# Minibinder design against a DinB superfamily protein

The target is a DinB superfamily protein from the Bacteroidota/Chlorobiota group.

Target sequence: MERAKELANRLQEVLLDGRWVANTNCKAQLENLNWEEATQKVGNLNTIAALTFHINYYLGGLISVLQGGPLEIRDKYSFDLPPITSQADWEKLVNEFLENSETFVQEVAQLPDSMLDQPFVDEKYGPYHRNINGTIEHCYYHLGQISMLKKMIAKTDV

Starting binder: DDDFFDFLAEQIIEDGEDFMEVLFGDSGDDDFSEEIIADLDDDEFKLLEIMMMIFRRWRRELRR

A model of the two together, with the target as the first chain:
């Protein structure tokens, strides 16, 4: 349990309430945005809303596996963000992301430590711990992108 | 394409190359990138460094 709980704590930190790495987390970065900021394009870059959907797409896929379901997500669909045209649309996406974040943290925290060394779905995907660590890095990577996009949007004088 | 980690890394690399081009791609002609970097506080700069470190590591892993 200690290995799985340590991984869950790192996920909690990056997604929900941690301040250790850079005094922020995904929840903090997202909950202060309006939908126009979240959908603002900067050149060819994915929007903050698209990145939020993208992270949540992977979280949903991993939750399914931890709950005994199949891994059915595909990279090519990870940016299939439905249109966001209102603050309500944006808040729905953020709430879905936060709900999945809490669920995923709980599912990881409950894993037996012996499961962490077992194949994640299939031998070709490597062990659970590698996939969970990869998800933590994925979250920090996109947290950095979201932080930079917010600075870029502030500079473009929309 | 078979490893979940490799699958995730391909997405990071495609998205990250566009991001790095916006921040660092022009040869000093565009003040926008310099203003963004200059305005980062210490915490924001740490996030940028972490983002870049993850990008470079995953890019190296994929090319292996």
């Amino acid at each position: 349990m200690e290995r799985a709980k340590e991984l869950a704590n790192r996920l909690q930190e990056v997604l929900l309430d941690g301040r250790w790495v850079a005094n922020t987390n995904c929840k903090a970065q997202l909950e202060n945005l309006n939908w126009e900021e979240a959908t603002q394009k900067v050149g060819n870059l994915n929007t903050i809303a698209a990145l939020t959907f993208h992270i949540n797409y992977y979280l949903g896929g991993l939750i399914s596996v931890l709950q005994g379901g199949p891994l059915e997500i595909r990279d090519k669909y990870s940016f299939d963000l439905p249109p966001i045209t209102s603050q309500a649309d944006w808040e729905k996406l953020v709430n879905e992301f936060l709900e999945n974040s809490e669920t995923f943290v709980q599912e990881v925290a409950q894993l037996p430590d012996s499961m962490l060394d077992q194949p994640f779905v299939d031998e070709k995907y490597g062990p659970y711990h590698r996939n969970i660590n990869g998800t933590i890095e994925h979250c920090y990577y996109h947290l950095g992108q979201i932080s930079m996009l917010k600075k870029m949007i502030a500079k473009t004088d929309v | 394409d078979d490893d979940f980690f490799d699958f995730l890394a391909e997405q990071i690399i495609e998205d990250g190359e566009d991001f790095m081009e916006v921040l660092f791609g022009d040869s000093g002609d565009d003040d926008f990138s310099e203003e963004i970097i200059a305005d980062l506080d210490d915490d924001e700069f740490k996030l940028l460094e972490i983002m870049m470190m993850i990008f470079r590591r995953w890019r190296r892993e994929l090319r292996r």

All structures and binding effects described here are computed predictions, not measurements.

## Trial 1: F4L/G16H

In binder helix 1, F4 lies against target Y58, L62, I73 and Y125, and the G16 backbone hydrogen-bonds to target Y141. Of the starting design and this variant, the better predicted binder is the variant, so both substitutions are kept.

L4 retains those partners except L62, while H16 both packs against Y141 and hydrogen-bonds to it. Giving that tyrosine a side chain to meet may help, though the two effects cannot be separated.

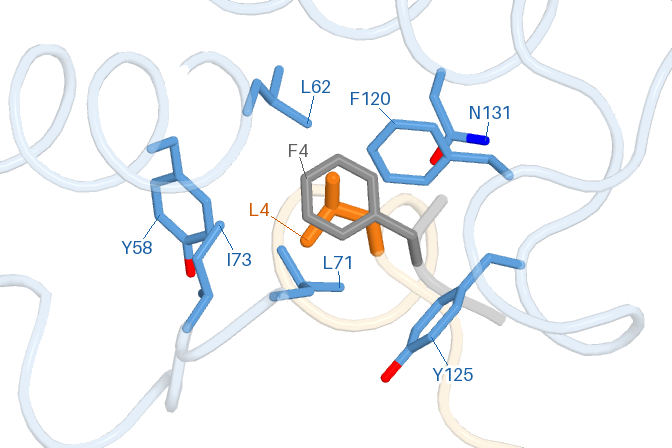
F4L, with the old side chain gray and the new one orange, near target Y58, L62, I73 and Y125 in blue. These views use one predicted model apiece and draw its polar contacts as dashes; the description keeps to bonds found in a majority of the models.

## Trial 2: L8F/D15E

In helix 1, L8 touches target Y58 and H138, and D15 hydrogen-bonds to target N46. The change decreases predicted affinity and is dropped.

F8 adds target G134 and E15 adds a hydrogen bond to target Q145, but binder L4 loses target I73. The larger side chains may shift the helix out of place.

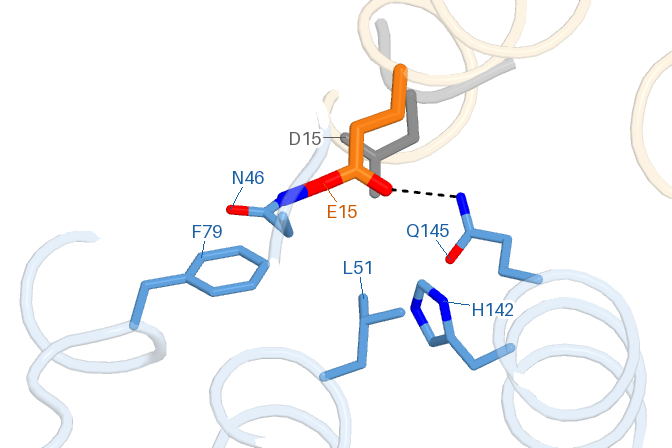
D15E with target N46, F79 and Q145.

## Trial 3: L4F/Q11N/M51Y

Binder L4 touches target Y58, I73 and Y125, and Q11 meets target H54 and F79. In helix 3, M51 rests on target Y141, G144 and Q145. This set weakens the modelled interaction and is discarded.

F4 keeps only Y125, and the shorter N11 merely grazes target D75. Y51 hydrogen-bonds to Y141 while binder H16 loses its hold there, which suggests competition for that tyrosine.

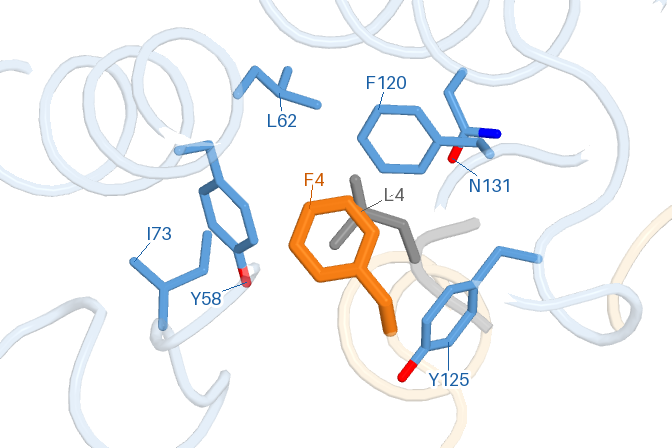
L4F with target Y58, I73 and Y125.

## Trial 4: D3T/E35R/K46E

Near the binder's N terminus, D3 touches target Y125 and forms a salt bridge with target R130. E35 in helix 2 leans on target K155, and K46 in helix 3 skims target A22. The predicted binding call is a gain, and all three carry forward.

T3 keeps Y125, binder E61 takes over the R130 salt bridge, and R35 hardly reaches K155. E46 packs against A22 and hydrogen-bonds to its backbone, a plausible but unisolated source of the gain.

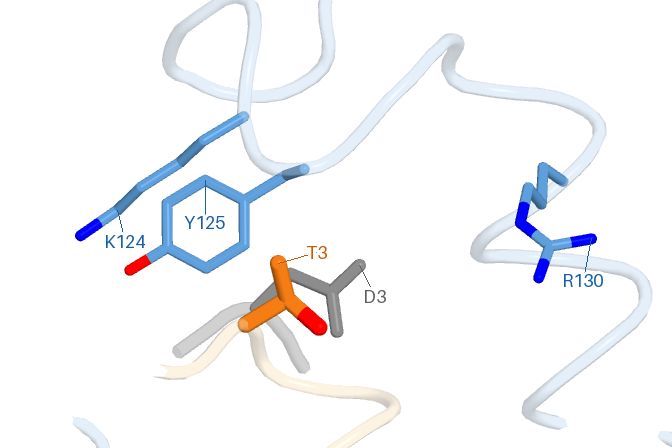
D3T with target K124, Y125 and R130.

## Trial 5: F7M/Q11D/F32L

In helix 1, F7 touches target D75, while Q11 hydrogen-bonds to target H54 and meets F79. In helix 2, F32 covers target M152 and K155. Neither this variant nor the best design so far is predicted to bind clearly better, so nothing is kept.

M7 adds target I73, and D11 hydrogen-bonds to target H54, H138 and H142. L32 is almost out of contact, so losses in helix 2 may offset gains in helix 1.

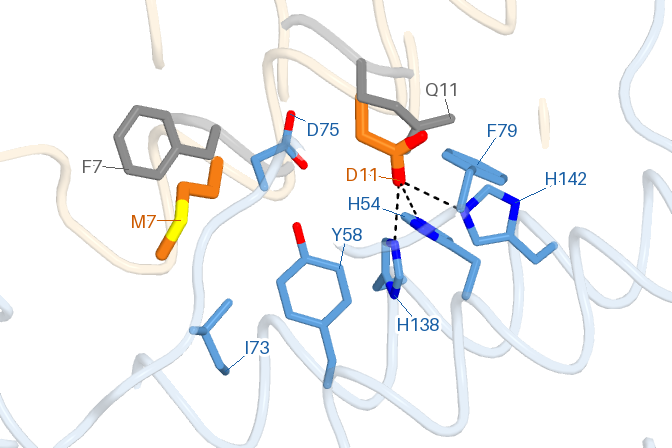
Q11D and F7M with target H54, I73, D75, H138 and H142.

## Trial 6: D15Y/H16W

Binder D15 hydrogen-bonds to target N46, and H16 bonds to and packs against target Y141. The pair lowers computed affinity and is not retained.

Y15 lies against target N46 and F79, and W16 against Y141, but both hydrogen bonds disappear. Aromatic bulk seems a poor replacement for these polar links.

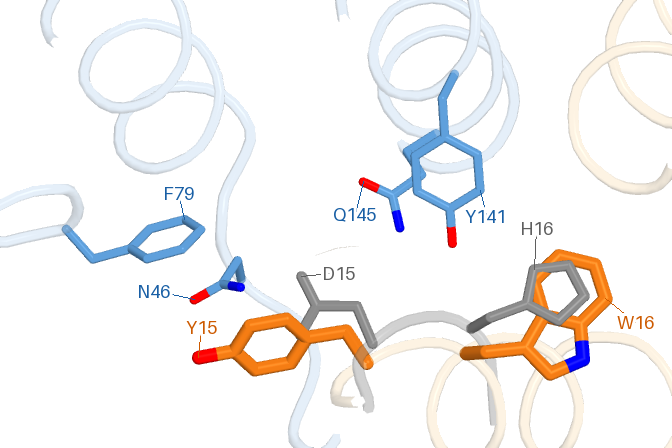
D15Y/H16W with target N46, F79 and Y141.

## Trial 7: F32M/I36V

In helix 2, F32 and I36 both touch target M152 and K155, and I36 also reaches target K151. The pair leaves the predicted interaction about as strong as before and is set aside.

M32 keeps only M152, whereas V36 keeps every partner. Valine appears large enough for this patch.

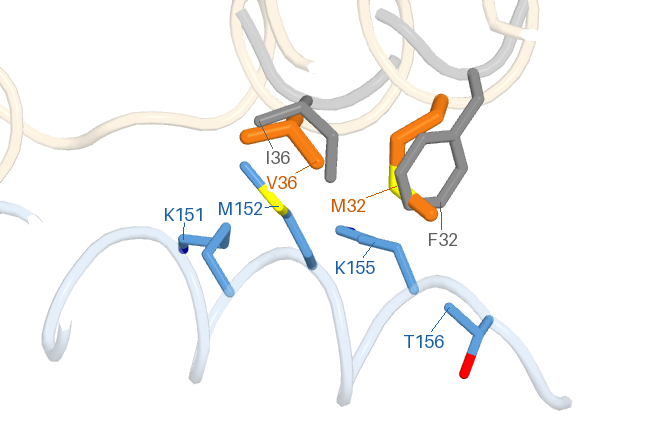
I36V and F32M with target K151, M152 and K155.

## Trial 8: F5Y/L8Y

In helix 1, F5 only brushes target R130, and L8 sits against target Y58 and H138. The computed binding call is a loss, so F5 and L8 stay.

Y5 hydrogen-bonds to target E137 and Y8 to target T135, but binder L4 trades target I73 and Y125 for L62. As with L8F, a ring at position 8 may displace the start of the helix.

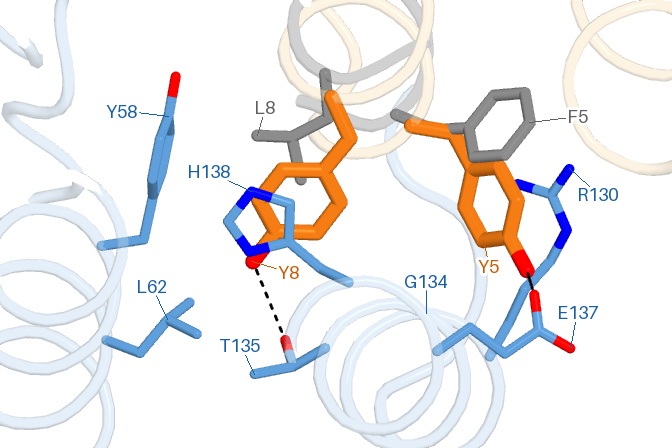
L8Y and F5Y with target Y58, R130, T135, E137 and H138.

## Trial 9: L4Y/L23V

At opposite ends of helix 1, L4 touches target Y58, I73 and Y125, and L23 touches target M152. Between this variant and the best design so far, the prediction favors neither, and the design is unchanged.

Y4 adds target L62 and L71 and a hydrogen bond to N131, and V23 adds target M148. Binder D15 loses its bond to target N46, which may cancel those additions.

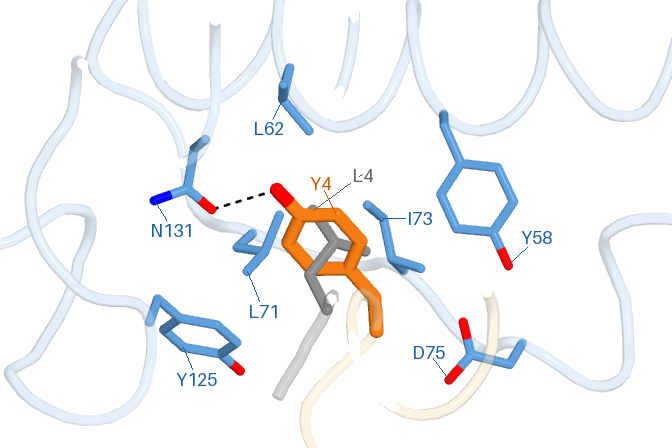
L4Y with target Y58, L62, L71, I73, Y125 and N131.

## Trial 10: F7M/I36V

Binder F7 rests on target D75, and I36 on target K151, M152 and K155. Together the substitutions increase predicted affinity, and both are adopted.

M7 spans target I73, R74 and D75, V36 keeps the same partners, and binder L4 exchanges target I73 for N131. Flexible methionine may follow this target loop better than a ring does. Each substitution appears earlier in a neutral combination, however, so neither earns sole credit.

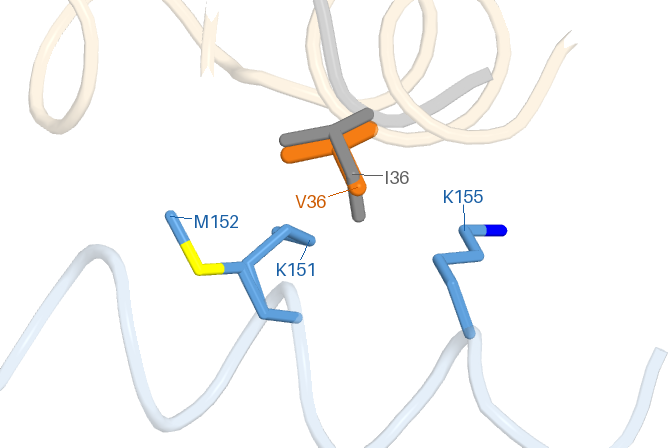
I36V with target K151, M152 and K155.

## Trial 11: I12V/V36A

In helix 1, I12 contacts target H138 and Y141, while V36 in helix 2 contacts target K151, M152 and K155. Trimming both has little effect on modelled binding, and I12 and V36 remain.

V12 keeps only Y141, and A36 only M152. The lost contacts do not explain the level result.

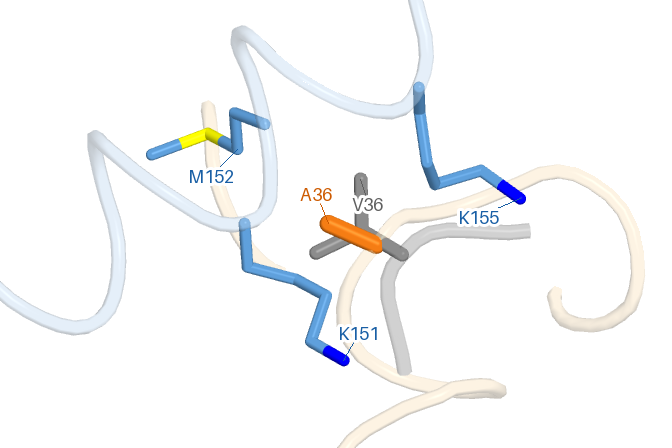
V36A with target K151, M152 and K155.

## Trial 12: L40V/D43L

Binder loop residue L40 touches target M148 and K151, and D43 in helix 3 touches target A22. The predicted binding call is no change, and neither substitution is kept.

V40 loses K151, L43 stays on A22, and binder E46 stops packing there. The small alanine may offer leucine little extra surface to bury.

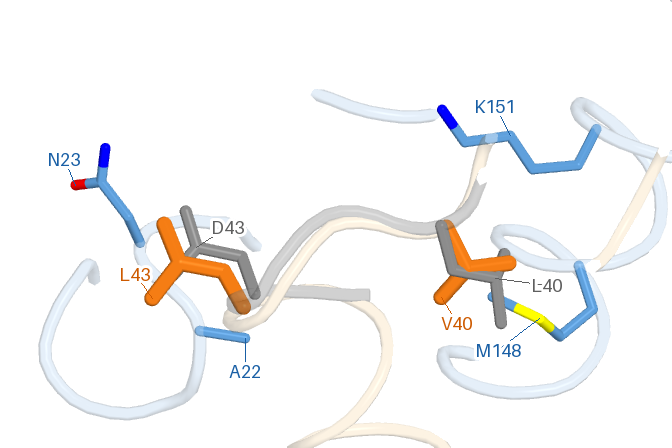
L40V/D43L with target A22, N23, M148 and K151.

## Trial 13: D43Q/I50Y

In helix 3, D43 meets target A22, and I50 makes only glancing contact with target V21 and Y140. Neither the variant nor the best design so far is the better predicted binder, so the latter stands.

Q43 adds target N23, and Y50 settles against V21 and Y140. The extra packing brings no clear benefit, for reasons the contacts do not reveal.

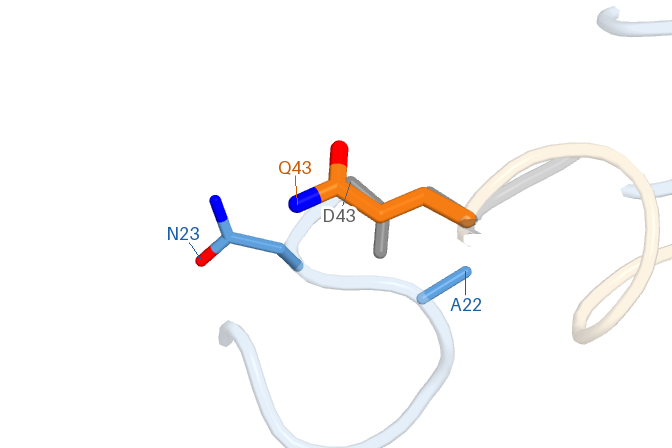
D43Q with target A22 and N23.

## Trial 14: F19V/W58F

In helix 1, F19 contacts target L45, Q145, M148, L149 and M152. In helix 3, W58 lies against target G134, E137 and H138 and hydrogen-bonds to E137. The pair strengthens the predicted interaction and carries forward.

V19 keeps only Q145, and F58 only the packing against G134 and E137. Meanwhile binder L4 gains target F120, and binder D15 gains target Q145. Smaller side chains may let helix 1 seat better, but the contacts alone do not account for the improvement.

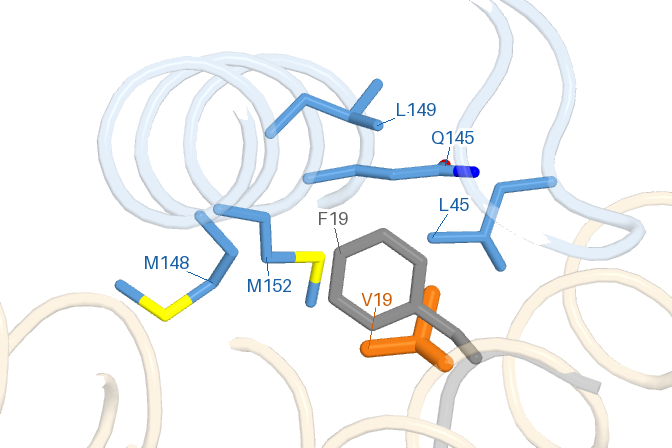
F19V with target L45, Q145, M148, L149 and M152.

## Trial 15: E44T/E46L/F55Y

In helix 3, E44 forms a salt bridge with target K151, E46 hydrogen-bonds to the backbone of target A22, and F55 scarcely meets target Y141. The computed binding call is a loss, and the set is dropped.

T44 and L46 touch the same partners without the polar bonds, and Y55 finds no stable contact. Binder D39 also loses its backbone hydrogen bond to K151. Disrupting this polar network probably costs more than a new salt bridge from binder D41 to K151 returns.

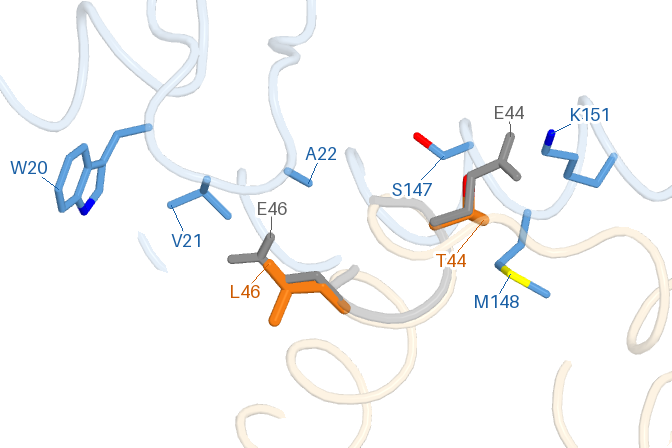
E44T/E46L with target V21, A22, M148 and K151.

## Trial 16: M7Y/E61Q

Binder M7 now touches target Y58, I73, R74 and D75, and E61 in helix 3 pairs with target R130. The change decreases expected affinity and is not adopted.

Y7 loses R74, and Q61 replaces the salt bridge with a hydrogen bond. Either the stiffer side chain or the missing charge could be responsible.

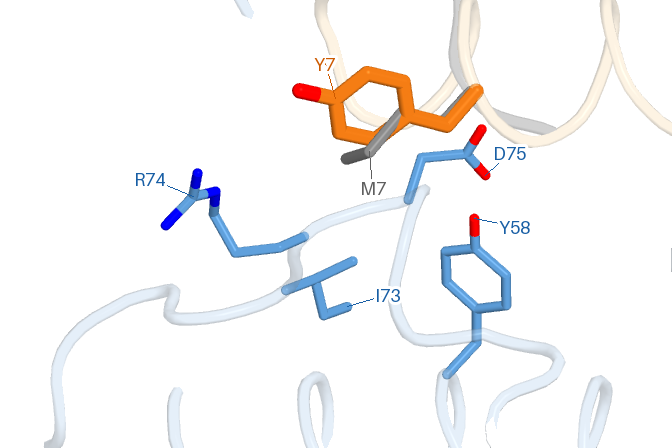
M7Y with target Y58, I73, R74 and D75.

## The resulting design

The best design overall comes from trial 14 and carries D3T/F4L/F7M/G16H/F19V/E35R/I36V/K46E/W58F. It fares far better than the start in the predictions, and its interface is modelled with confidence.

Final binder: DDTLFDMLAEQIIEDHEDVMEVLFGDSGDDDFSERVIADLDDDEFELLEIMMMIFRRFRRELRR

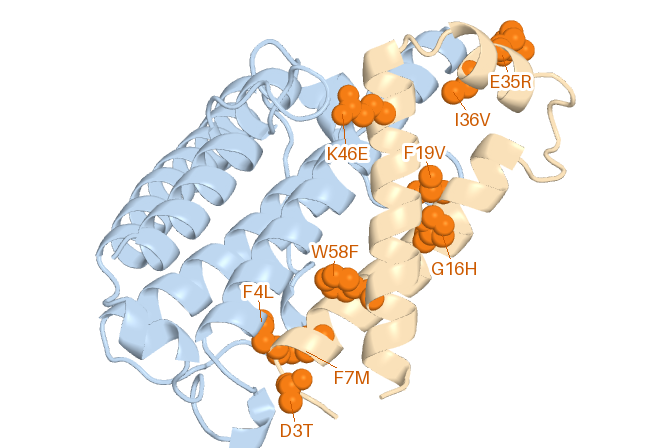
The final complex, with the target pale blue, the binder pale orange and side chains that differ from the start as orange spheres.

## What this target wants from a binder

Every trial combines substitutions, so preferences at single positions are inferences. In binder helix 1, the predictions favor nonaromatic hydrophobic residues: L4 and L8 against target Y58, M7 along the target's I73 to D75 loop, and I12 against target H138 and Y141. They also favor hydrogen bonds from D15 to target N46 and from H16 to target Y141. The smaller V19 and helix 3 residue F58 are preferred as a pair.

In the favored design, binder F32, V36 and L40 cover the target's M148 to K155 stretch, while L47, M51 and I54 line its helix around Y141 and G144. Acidic side chains suit the surrounding sites: binder D39 and E44 at target K151, E46 at the backbone of target A22, and E61 at target R130. Binder R57 supplies the positive charge for target E137.

The predictions disfavor combinations that put rings at binder position 8, crowd positions 15, 16 or 51 with large aromatics, or remove the acids at 44, 46 and 61. Extra contacts alone do not reliably improve predicted binding.